Interviewer: The target is human STAG3-like protein 3: MIFSMLRKLPKVTCRDVLPEIRAICIEEIGCWMQSYSTSFLTDSYLKYIGWTLHDKHREVRVKCVKALKGLYGNRDLTARLELFTGCFKDWMVSMIMDREYSVAVEAVRLLILILKNMEGVLMDVDCESVYPIV

The starting design is a 92-residue minibinder: MSERLRRFRPPRNIDDAIEQLAELAEEFRDDEPSRRAAVFARTVLRRAREKGLRTDVAAAILLGALAYVQGREEGRADPAGPLGFVFRLLRS

Here is the predicted structure of the unmutated complex.
């Protein structure tokens, strides 16, 4: 009985049905990365956060940025963000120009945290992208 | 076909799905990845309930956690770990 329902997963999880669930999952993964960092603050999970920054729904993008703010806001964790930062810095900077105001504001706040807590990660060119908004 | 999974069934509603995930976490307290998959799924459903979640979506989340646990019982590796079913949802 239970396994016959496994064939229904694609119908329930189609790409347009569940942005609310994606947002909740991203928020919860972010919390687990902070609370259980040894097990969950890994490049594999960070990669999923990074790819989800491109989500078509603003509420999902907002949750991704907020999850990253929680990580970059904790100096004890920033060393483990080094690879992720190198891979996704240009995209995170570009998000200050996001069409959705709520996403752009959170992206500016994220970059401010990166400037404060990760020495030498953002170059002067990256900071120039933030200045017109801040 | 794991014997430990026989008591789990399609949920009647969201609250039933949440209860079954609590039972799944307790049944597999000896296998941390399985327990964490159940705990994560339960937490997602509890939060989604506050926003008005359809029962078929709750069923899909329960089934995702059950499929992960059954895979571990059968010796199958999931490179995405205990949250792999979540990432399959994110990709849809």
């Amino acid at each position: 009985m239970i396994f016959s329902m496994l064939r229904k997963l694609p119908k329930v999880t189609c790409r347009d049905v569940l942005p609310e669930i994606r947002a909740i999952c991203i928020e919860e993964i972010g919390c687990w990365m902070q609370s259980y960092s040894t097990s969950f603050l890994t490049d594999s999970y960070l990669k999923y956060i990074g790819w989800t920054l491109h989500d078509k729904h603003r509420e999902v993008r907002v949750k991704c940025v907020k999850a990253l703010k929680g990580l970059y806001g904790n100096r004890d964790l920033t060393a483990r963000l080094e690879l992720f930062t190198g891979c996704f810095k240009d995209w995170m900077v570009s998000m200050i120009m996001d069409r959705e105001y709520s996403v752009a504001v959170e992206a500016v706040r994220l970059l401010i945290l990166i400037l404060k807590n990760m020495e030498g990660v953002l170059m002067d060119v990256d900071c120039e992208s933030v200045y017109p908004i801040v | 076909m794991s014997e430990r999974l026989r008591r789990f069934r399609p949920p009647r509603n969201i609250d039933d799905a949440i209860e079954q995930l609590a039972e799944l976490a307790e049944e597999f307290r000896d296998d941390e990845p399985s327990r964490r998959a159940a705990v994560f799924a339960r937490t997602v459903l509890r939060r989604a309930r506050e926003k008005g979640l359809r029962t078929d979506v709750a069923a899909a989340i329960l089934l995702g956690a059950l499929a992960y646990v059954q895979g571990r019982e059968e010796g199958r590796a999931d490179p995405a770990g205990p949250l792999g079913f979540v990432f399959r949802l994110l990709r849809s």

Where do they meet?

Designer: On a largely helical, hydrophobic surface. Binder helix 2 lies along target Ile24, Cys25, Glu28 and Trp32, helix 3 meets target Ile2, Met5 and Leu6, and helix 4 reaches target Ile26, Ile29, Tyr45 and Tyr48. All structures and outcomes here are computed predictions, with no assay behind them. Each mutant is made from and compared with the reference, the best design so far.

Interviewer: What does Phe40Met do to the binder?

Designer: Binder Phe40, in helix 2, nestles among target Cys25, Glu28, Ile29 and Trp32. With methionine, predicted affinity is far lower. The mutant cannot be placed reliably on the target, so its contacts are unknown. A flexible chain probably fills this hollow less well than a broad, rigid ring.

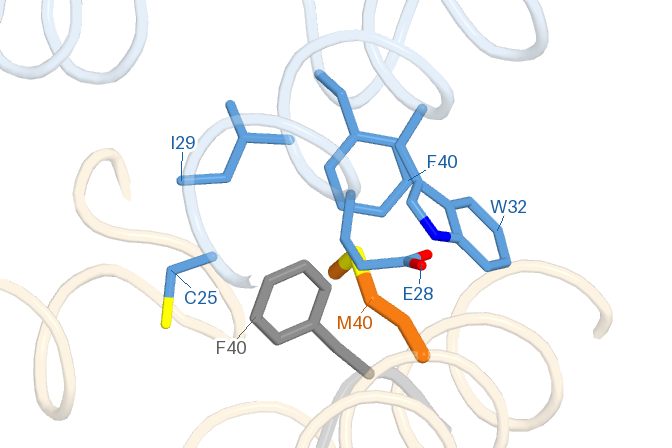
Phe40Met, with the old side chain gray, the new one orange, and target Cys25, Glu28, Ile29 and Trp32 blue. Here and below, any dashes link polar atoms that lie close in one sampled model; the text follows the consensus of the predictions, so the two can differ.

Interviewer: And Ser92Asp, at the binder's C-terminus?

Designer: The serine rests against target Cys14. Predicted affinity is about the same. The binder shifts, and the aspartate makes a salt bridge with target Arg22 while its backbone hydrogen-bonds to target Arg15. Packing lost at binder Val39, Leu63 and Leu83 may offset those gains.

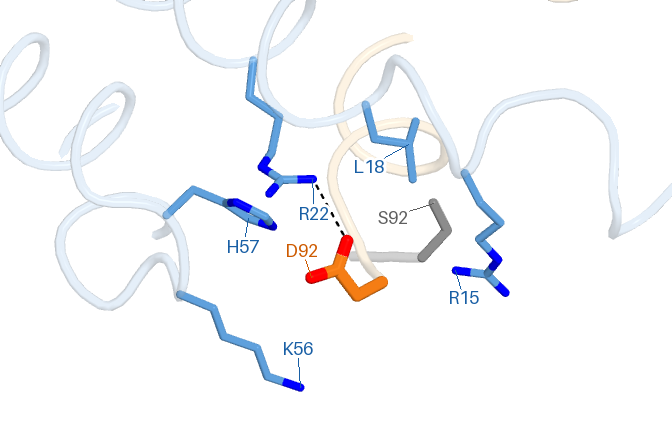
Ser92Asp near target Arg15, Leu18 and Arg22, with the old binder laid onto the new pose.

Interviewer: What about Ser92Tyr?

Designer: Replacing that same serine beside target Cys14 lowers predicted affinity. Tyrosine touches target Lys11, Arg15 and Leu18, hydrogen-bonding to the arginine, but the binder moves and loses contacts with target Ile2 and Met5. Accommodating the ring may cost more than it brings. The starting design remains the reference.

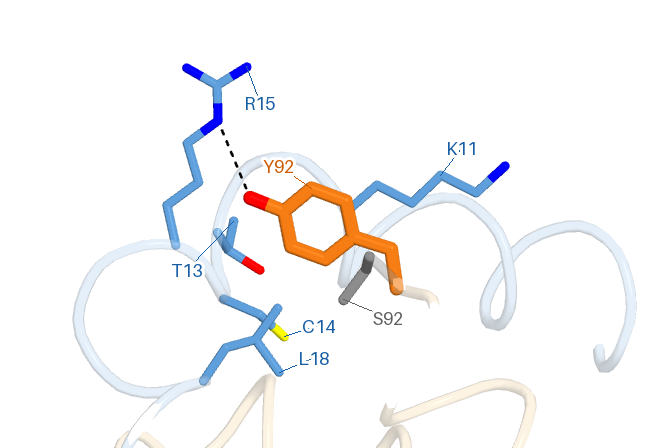
Ser92Tyr beside target Lys11, Cys14, Arg15 and Leu18.

Interviewer: How do Leu63Val, Leu83Val and Leu89Ser fare together?

Designer: Leu63 in helix 3 touches target Ile2, Met5 and Leu6. In helix 4, Leu83 touches target Phe40 and Tyr45, while Leu89 has no consistent partner. Predicted affinity is lower, and no reliable binding arrangement emerges. Valine is shorter than leucine, and both replacement types favor helices less, so packing or folding could suffer. No single substitution can be blamed.

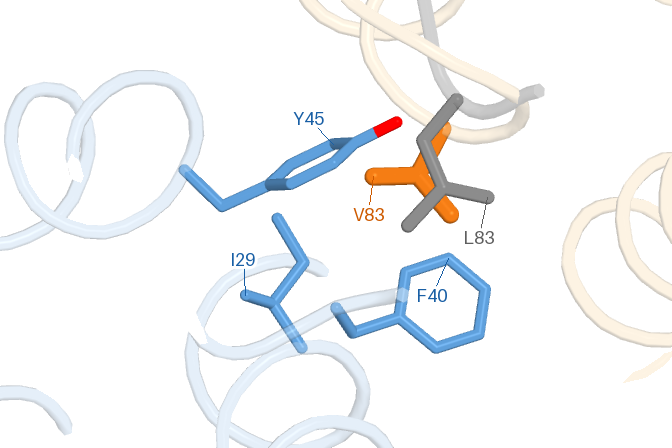
Leu83Val with target Ile29, Phe40 and Tyr45.

Interviewer: And Arg36Tyr, Val57Ser and Leu90Val together?

Designer: Arg36 in helix 2 lies against target Trp32, Tyr36 and Phe40. Val57 in helix 3 grazes target Val12 and Ile21, and Leu90 in helix 4 contacts target Arg22 and Ile26. Predicted affinity is far higher, and this mutant becomes the reference.

The new tyrosine sits against target Trp32 and Phe40, the serine hydrogen-bonds to the backbone of target Asp16, and the valine keeps only target Arg22. A neutral residue may suit the aromatic patch, and the hydrogen bond may help, but this mutant cannot separate their effects.

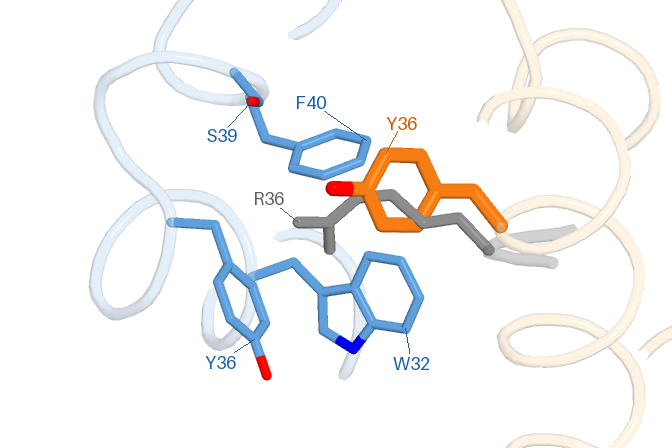
Binder Arg36Tyr beside target Trp32, Tyr36 and Phe40.

Interviewer: What happens on reversing one of those, with Val90Leu?

Designer: The valine touches just target Arg22. Leucine gives slightly higher predicted affinity and joins Tyr36 and Ser57 in the reference. It regains target Ile26, so its longer hydrophobic reach is the likely benefit. The previous gain apparently comes despite Leu90Val.

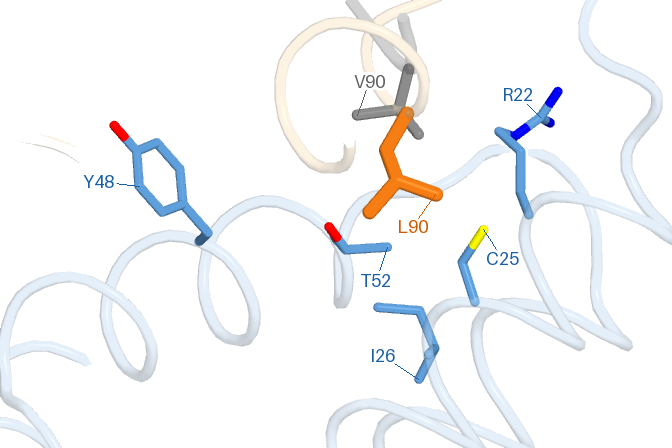
Val90Leu with target Arg22, Cys25 and Ile26.

Interviewer: What does Gly81Leu do?

Designer: Gly81, in the loop before helix 4, only brushes target Tyr45. Predicted affinity comes out slightly higher, making this the reference. Leucine packs against that tyrosine, although binder Ala80 loses its backbone hydrogen bond to it. Binder Arg6, Ala67 and Leu83 also pick up target Phe3, Leu9 and Trp32, respectively. Added packing or a less flexible loop could explain the small gain.

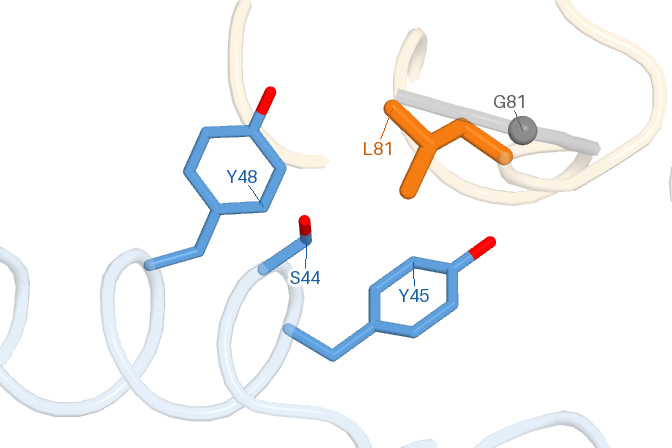
Gly81Leu near target Ser44, Tyr45 and Tyr48.

Interviewer: How about the charge reversal Arg47Glu?

Designer: Arg47, in helix 2, leans on target Ile24 and forms salt bridges with target Glu27 and Glu28. Predicted affinity hardly changes, so the reference stays. Glutamate keeps the Ile24 contact while sitting near both like charges. Perhaps those salt bridges contribute little, as often happens where water competes for charged groups.

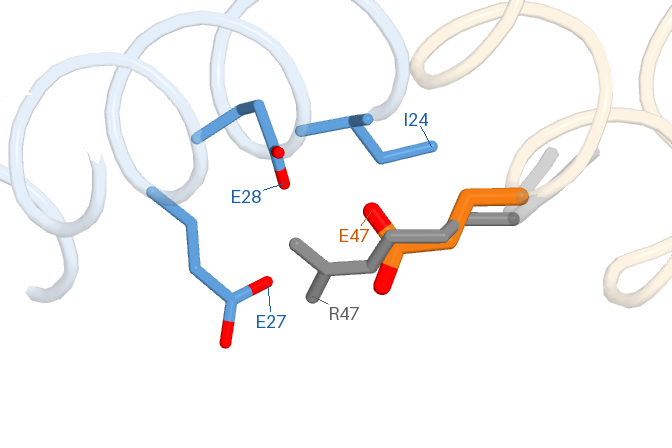
Arg47Glu facing target Ile24, Glu27 and Glu28.

Interviewer: What of Met1Pro, Pro10Leu and Leu53Val in combination?

Designer: All lie in binder loops. Met1 touches target Phe3 and Leu6, Pro10 touches target Met1, Ile2 and Met5, and Leu53 meets target Glu20. The mutant roughly matches the reference in predicted affinity. Its Pro1 finds target Met1, Leu10 finds target Met5 and Leu9, and Val53 finds target Ile21. The loops seem to trade comparable contacts, though opposing effects could also cancel.

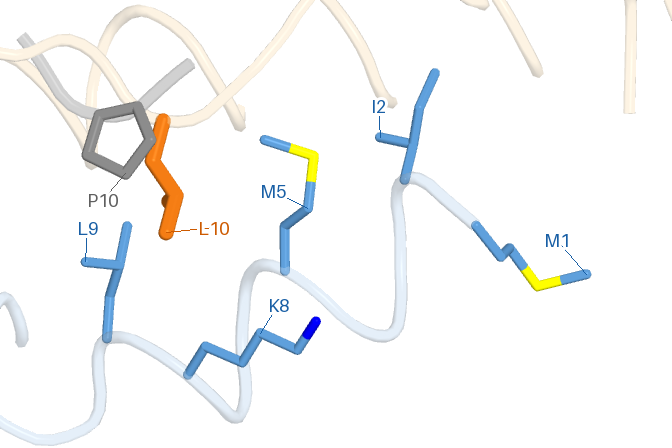
Pro10Leu with target Met1, Ile2, Met5 and Leu9.

Interviewer: And Tyr36Trp in the binder?

Designer: The tyrosine lies against target Trp32 and Phe40. Tryptophan leaves predicted affinity about level. It keeps both partners and adds target Tyr36, which suggests that the patch has room for a larger ring but gains little from one.

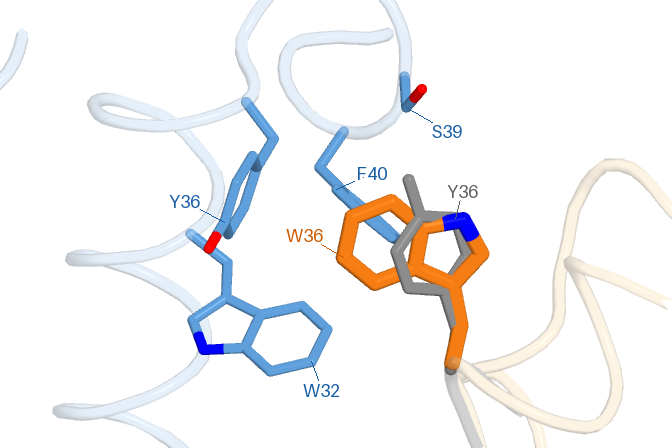
Binder Tyr36Trp beside target Trp32, Tyr36 and Phe40.

Interviewer: What does Leu81Arg do?

Designer: Leu81 rests on target Tyr45. There is no appreciable change in predicted affinity, although arginine only skims target Ser44, Tyr45 and Tyr48. Close packing from this loop position therefore seems dispensable.

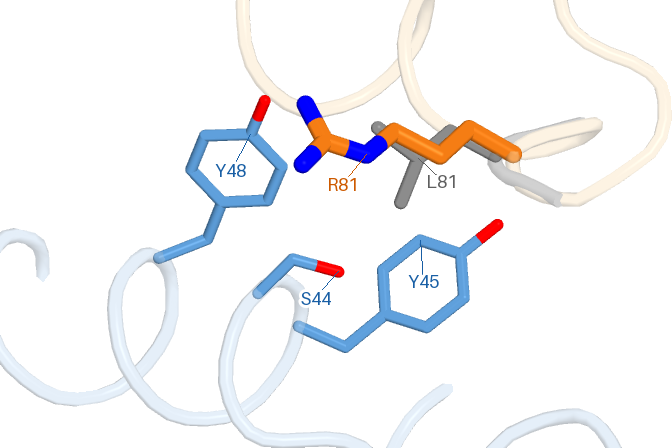
Leu81Arg near target Ser44, Tyr45 and Tyr48.

Interviewer: And Arg6Ser?

Designer: Arg6, in the binder's N-terminal loop, contacts target Phe3. Predicted affinity holds roughly steady. Serine touches target Met1 instead, and nearby contacts rearrange, so this stretch probably has several similarly useful ways to lie.

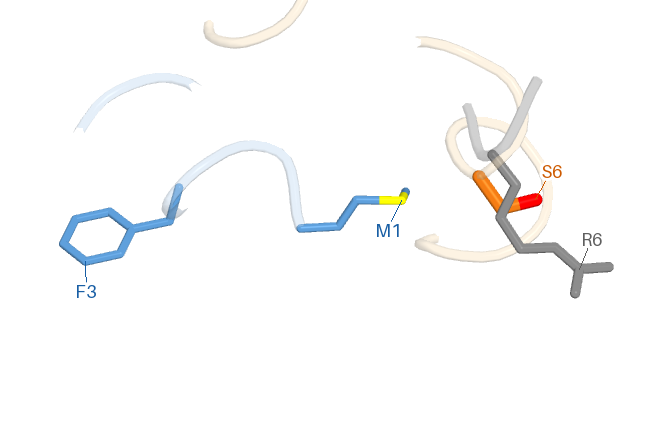
Arg6Ser with target Met1 and Phe3.

Interviewer: What happens when Ser57Val restores the starting residue?

Designer: Ser57 hydrogen-bonds to the backbone of target Asp16 and touches target Ile21. With valine, predicted affinity is much the same. The binder shifts, and valine settles against target Leu18. The hydrogen bond appears unnecessary in this setting, possibly because hydrophobic contact replaces it. The reference keeps serine.

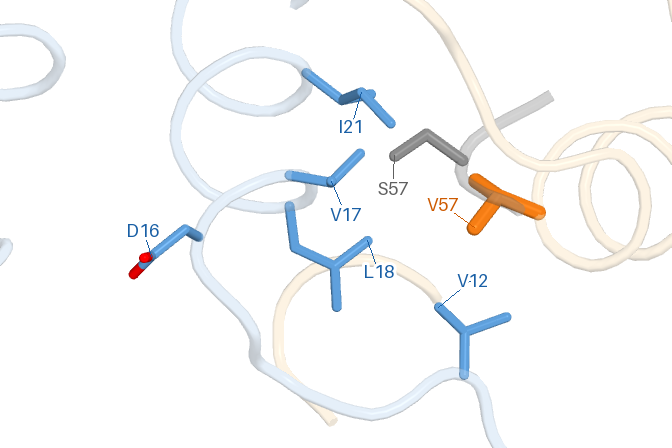
Ser57Val among target Asp16, Leu18 and Ile21.

Interviewer: How do Leu63Phe, Ala80Met and Ser92Gln fare together?

Designer: In the reference, Leu63 touches target Met5, the loop residue Ala80 grazes target Tyr45, and Ser92 meets target Cys14. Predicted affinity is essentially unchanged. Phenylalanine adds target Leu9, and methionine remains at the margin. Glutamine hydrogen-bonds to the backbone of target Thr13 and Cys14 and lies against target Arg22. Losses elsewhere, including binder Leu66 against target Ile2, may balance these additions.

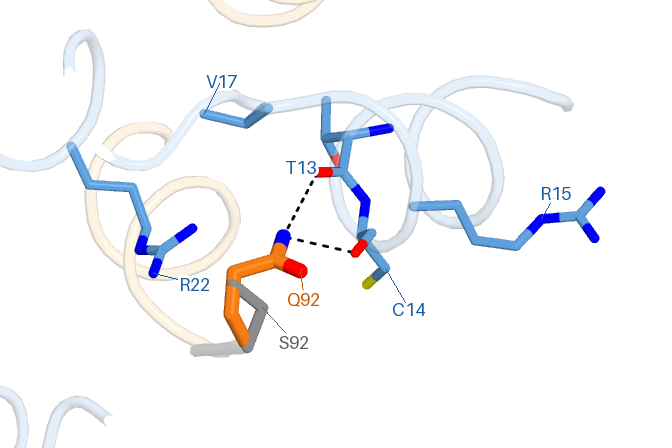
Ser92Gln beside target Thr13, Cys14 and Arg22.

Interviewer: What about Leu81Thr?

Designer: This replaces the leucine on target Tyr45 with something small and polar. Predicted affinity stays similar, with threonine making only glancing contact with target Ser44 and Tyr45. Since arginine also serves, the slight benefit of Gly81Leu may owe more to removing glycine than to hydrophobic packing.

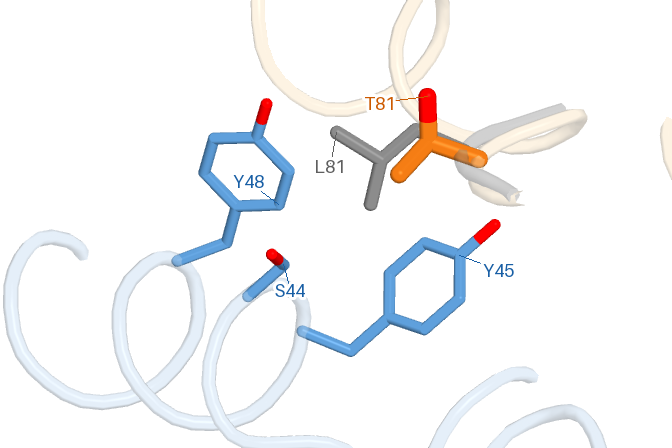
Leu81Thr near target Ser44, Tyr45 and Tyr48.

Interviewer: And Arg9Trp?

Designer: This binder loop arginine scarcely reaches target Ile2 and Met5. The substitution makes little difference to predicted affinity. Tryptophan settles on target Met5, while binder Met1 and Arg6 leave target Phe3. It looks like another even exchange at the edge of the site.

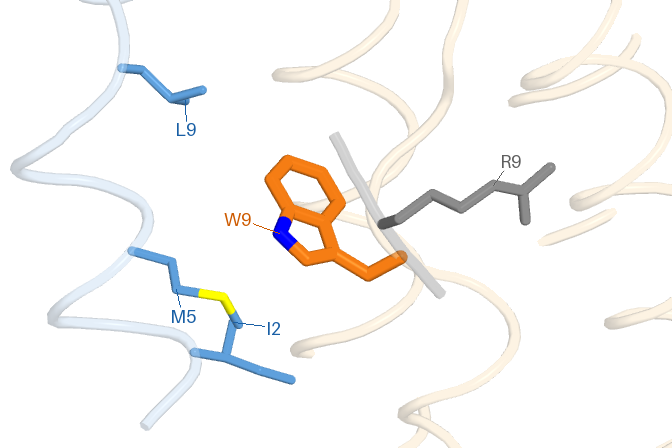
Arg9Trp with target Ile2, Met5 and Leu9.

Interviewer: What does Tyr36Gln do?

Designer: It removes the binder ring that touches target Trp32 and Phe40. Predicted affinity is about equal to that of the reference, and glutamine keeps both contacts, so a ring appears optional. If this position contributes to the earlier large gain, losing arginine's charge could be why, but no mutant changes Arg36 alone.

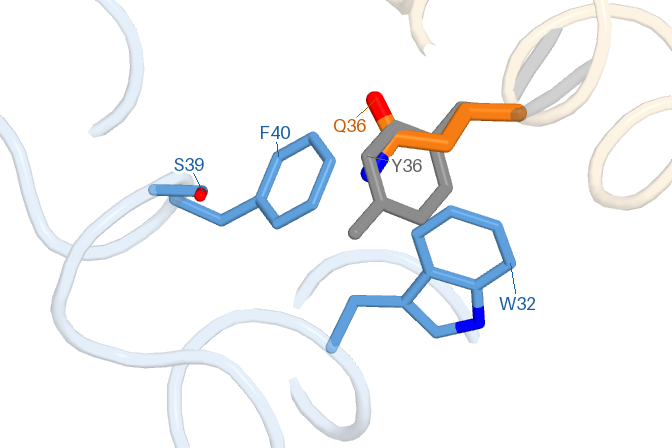
Binder Tyr36Gln beside target Trp32, Ser39 and Phe40.

Interviewer: How about Arg54Phe?

Designer: Arg54, in the loop between helices 2 and 3, just brushes target Leu18. Predicted affinity barely moves. Phenylalanine finds no lasting partner on the target, which probably explains why the extra hydrophobic surface brings nothing.

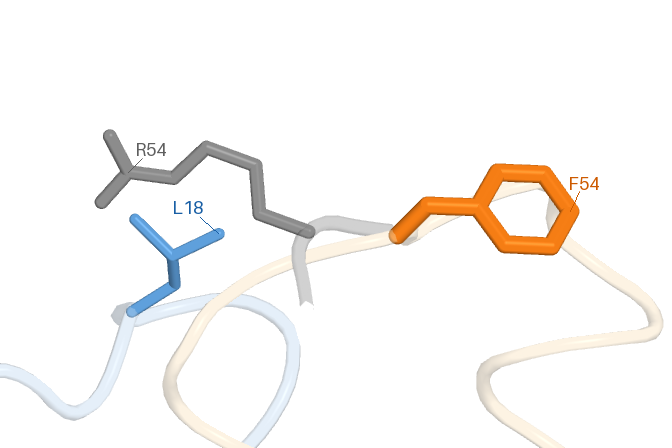
Arg54Phe near target Leu18.

Interviewer: And Leu83Phe?

Designer: Leu83 sits among target Trp32, Phe40 and Tyr45, with its backbone hydrogen-bonded to that tyrosine. Predicted affinity is lower with phenylalanine. The ring keeps all those interactions, so its contacts alone do not explain the drop. Its bulk may disturb neighbors, since binder Val39 loses target Trp32.

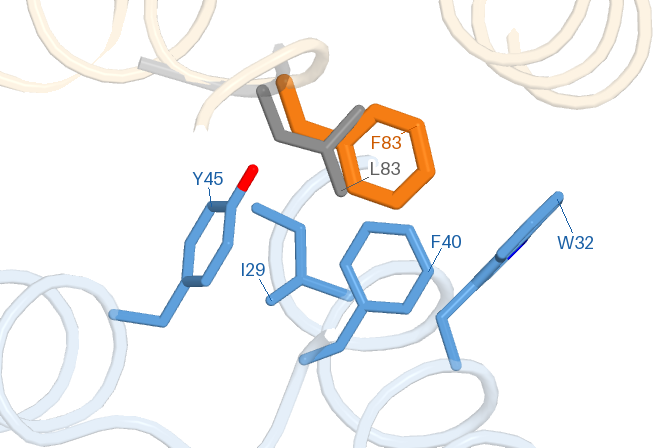
Leu83Phe among target Ile29, Trp32, Phe40 and Tyr45.

Interviewer: Which design comes out best overall?

Designer: The reference carrying Arg36Tyr, Val57Ser and Gly81Leu, with Leu90 restored. Its interface is confidently modelled, and its predicted affinity is far higher than that of the starting design.

Its sequence is: MSERLRRFRPPRNIDDAIEQLAELAEEFRDDEPSRYAAVFARTVLRRAREKGLRTDSAAAILLGALAYVQGREEGRADPALPLGFVFRLLRS

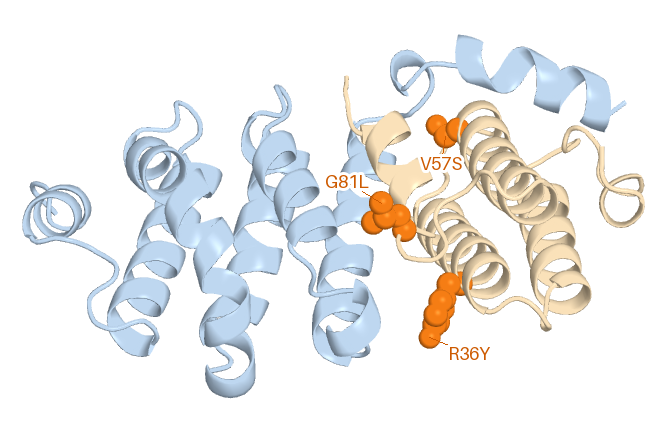
The final complex, with the target pale blue, the binder pale orange, and side chains that differ from the start as orange spheres.

Interviewer: So what does this target want from a binder?

Designer: The predictions favor well-fitted hydrophobic side chains on helices 2 and 4. That means phenylalanine at binder position 40, against target Cys25, Glu28, Ile29 and Trp32, leucine at 83 within the target's aromatic cluster, and leucine at 90 to reach target Ile26. Binder Val44, Val86 and Phe87 line the same surface, though no mutant tests them.

At binder position 36, the neutral residues tyrosine, tryptophan and glutamine do about equally well. Position 57 accepts serine or valine. At 81, leucine is slightly favored over glycine, and arginine or threonine does about as well as leucine.

The predictions argue against methionine at binder position 40, aromatic bulk in the form of Phe83 or Tyr92, and shrinking Leu63, Leu83 and Leu89 together. They are largely indifferent to the charge at 47 and to the substitutions in the N-terminal loop. Overall, they favor preserving the fit of the hydrophobic center over adding contacts around its rim.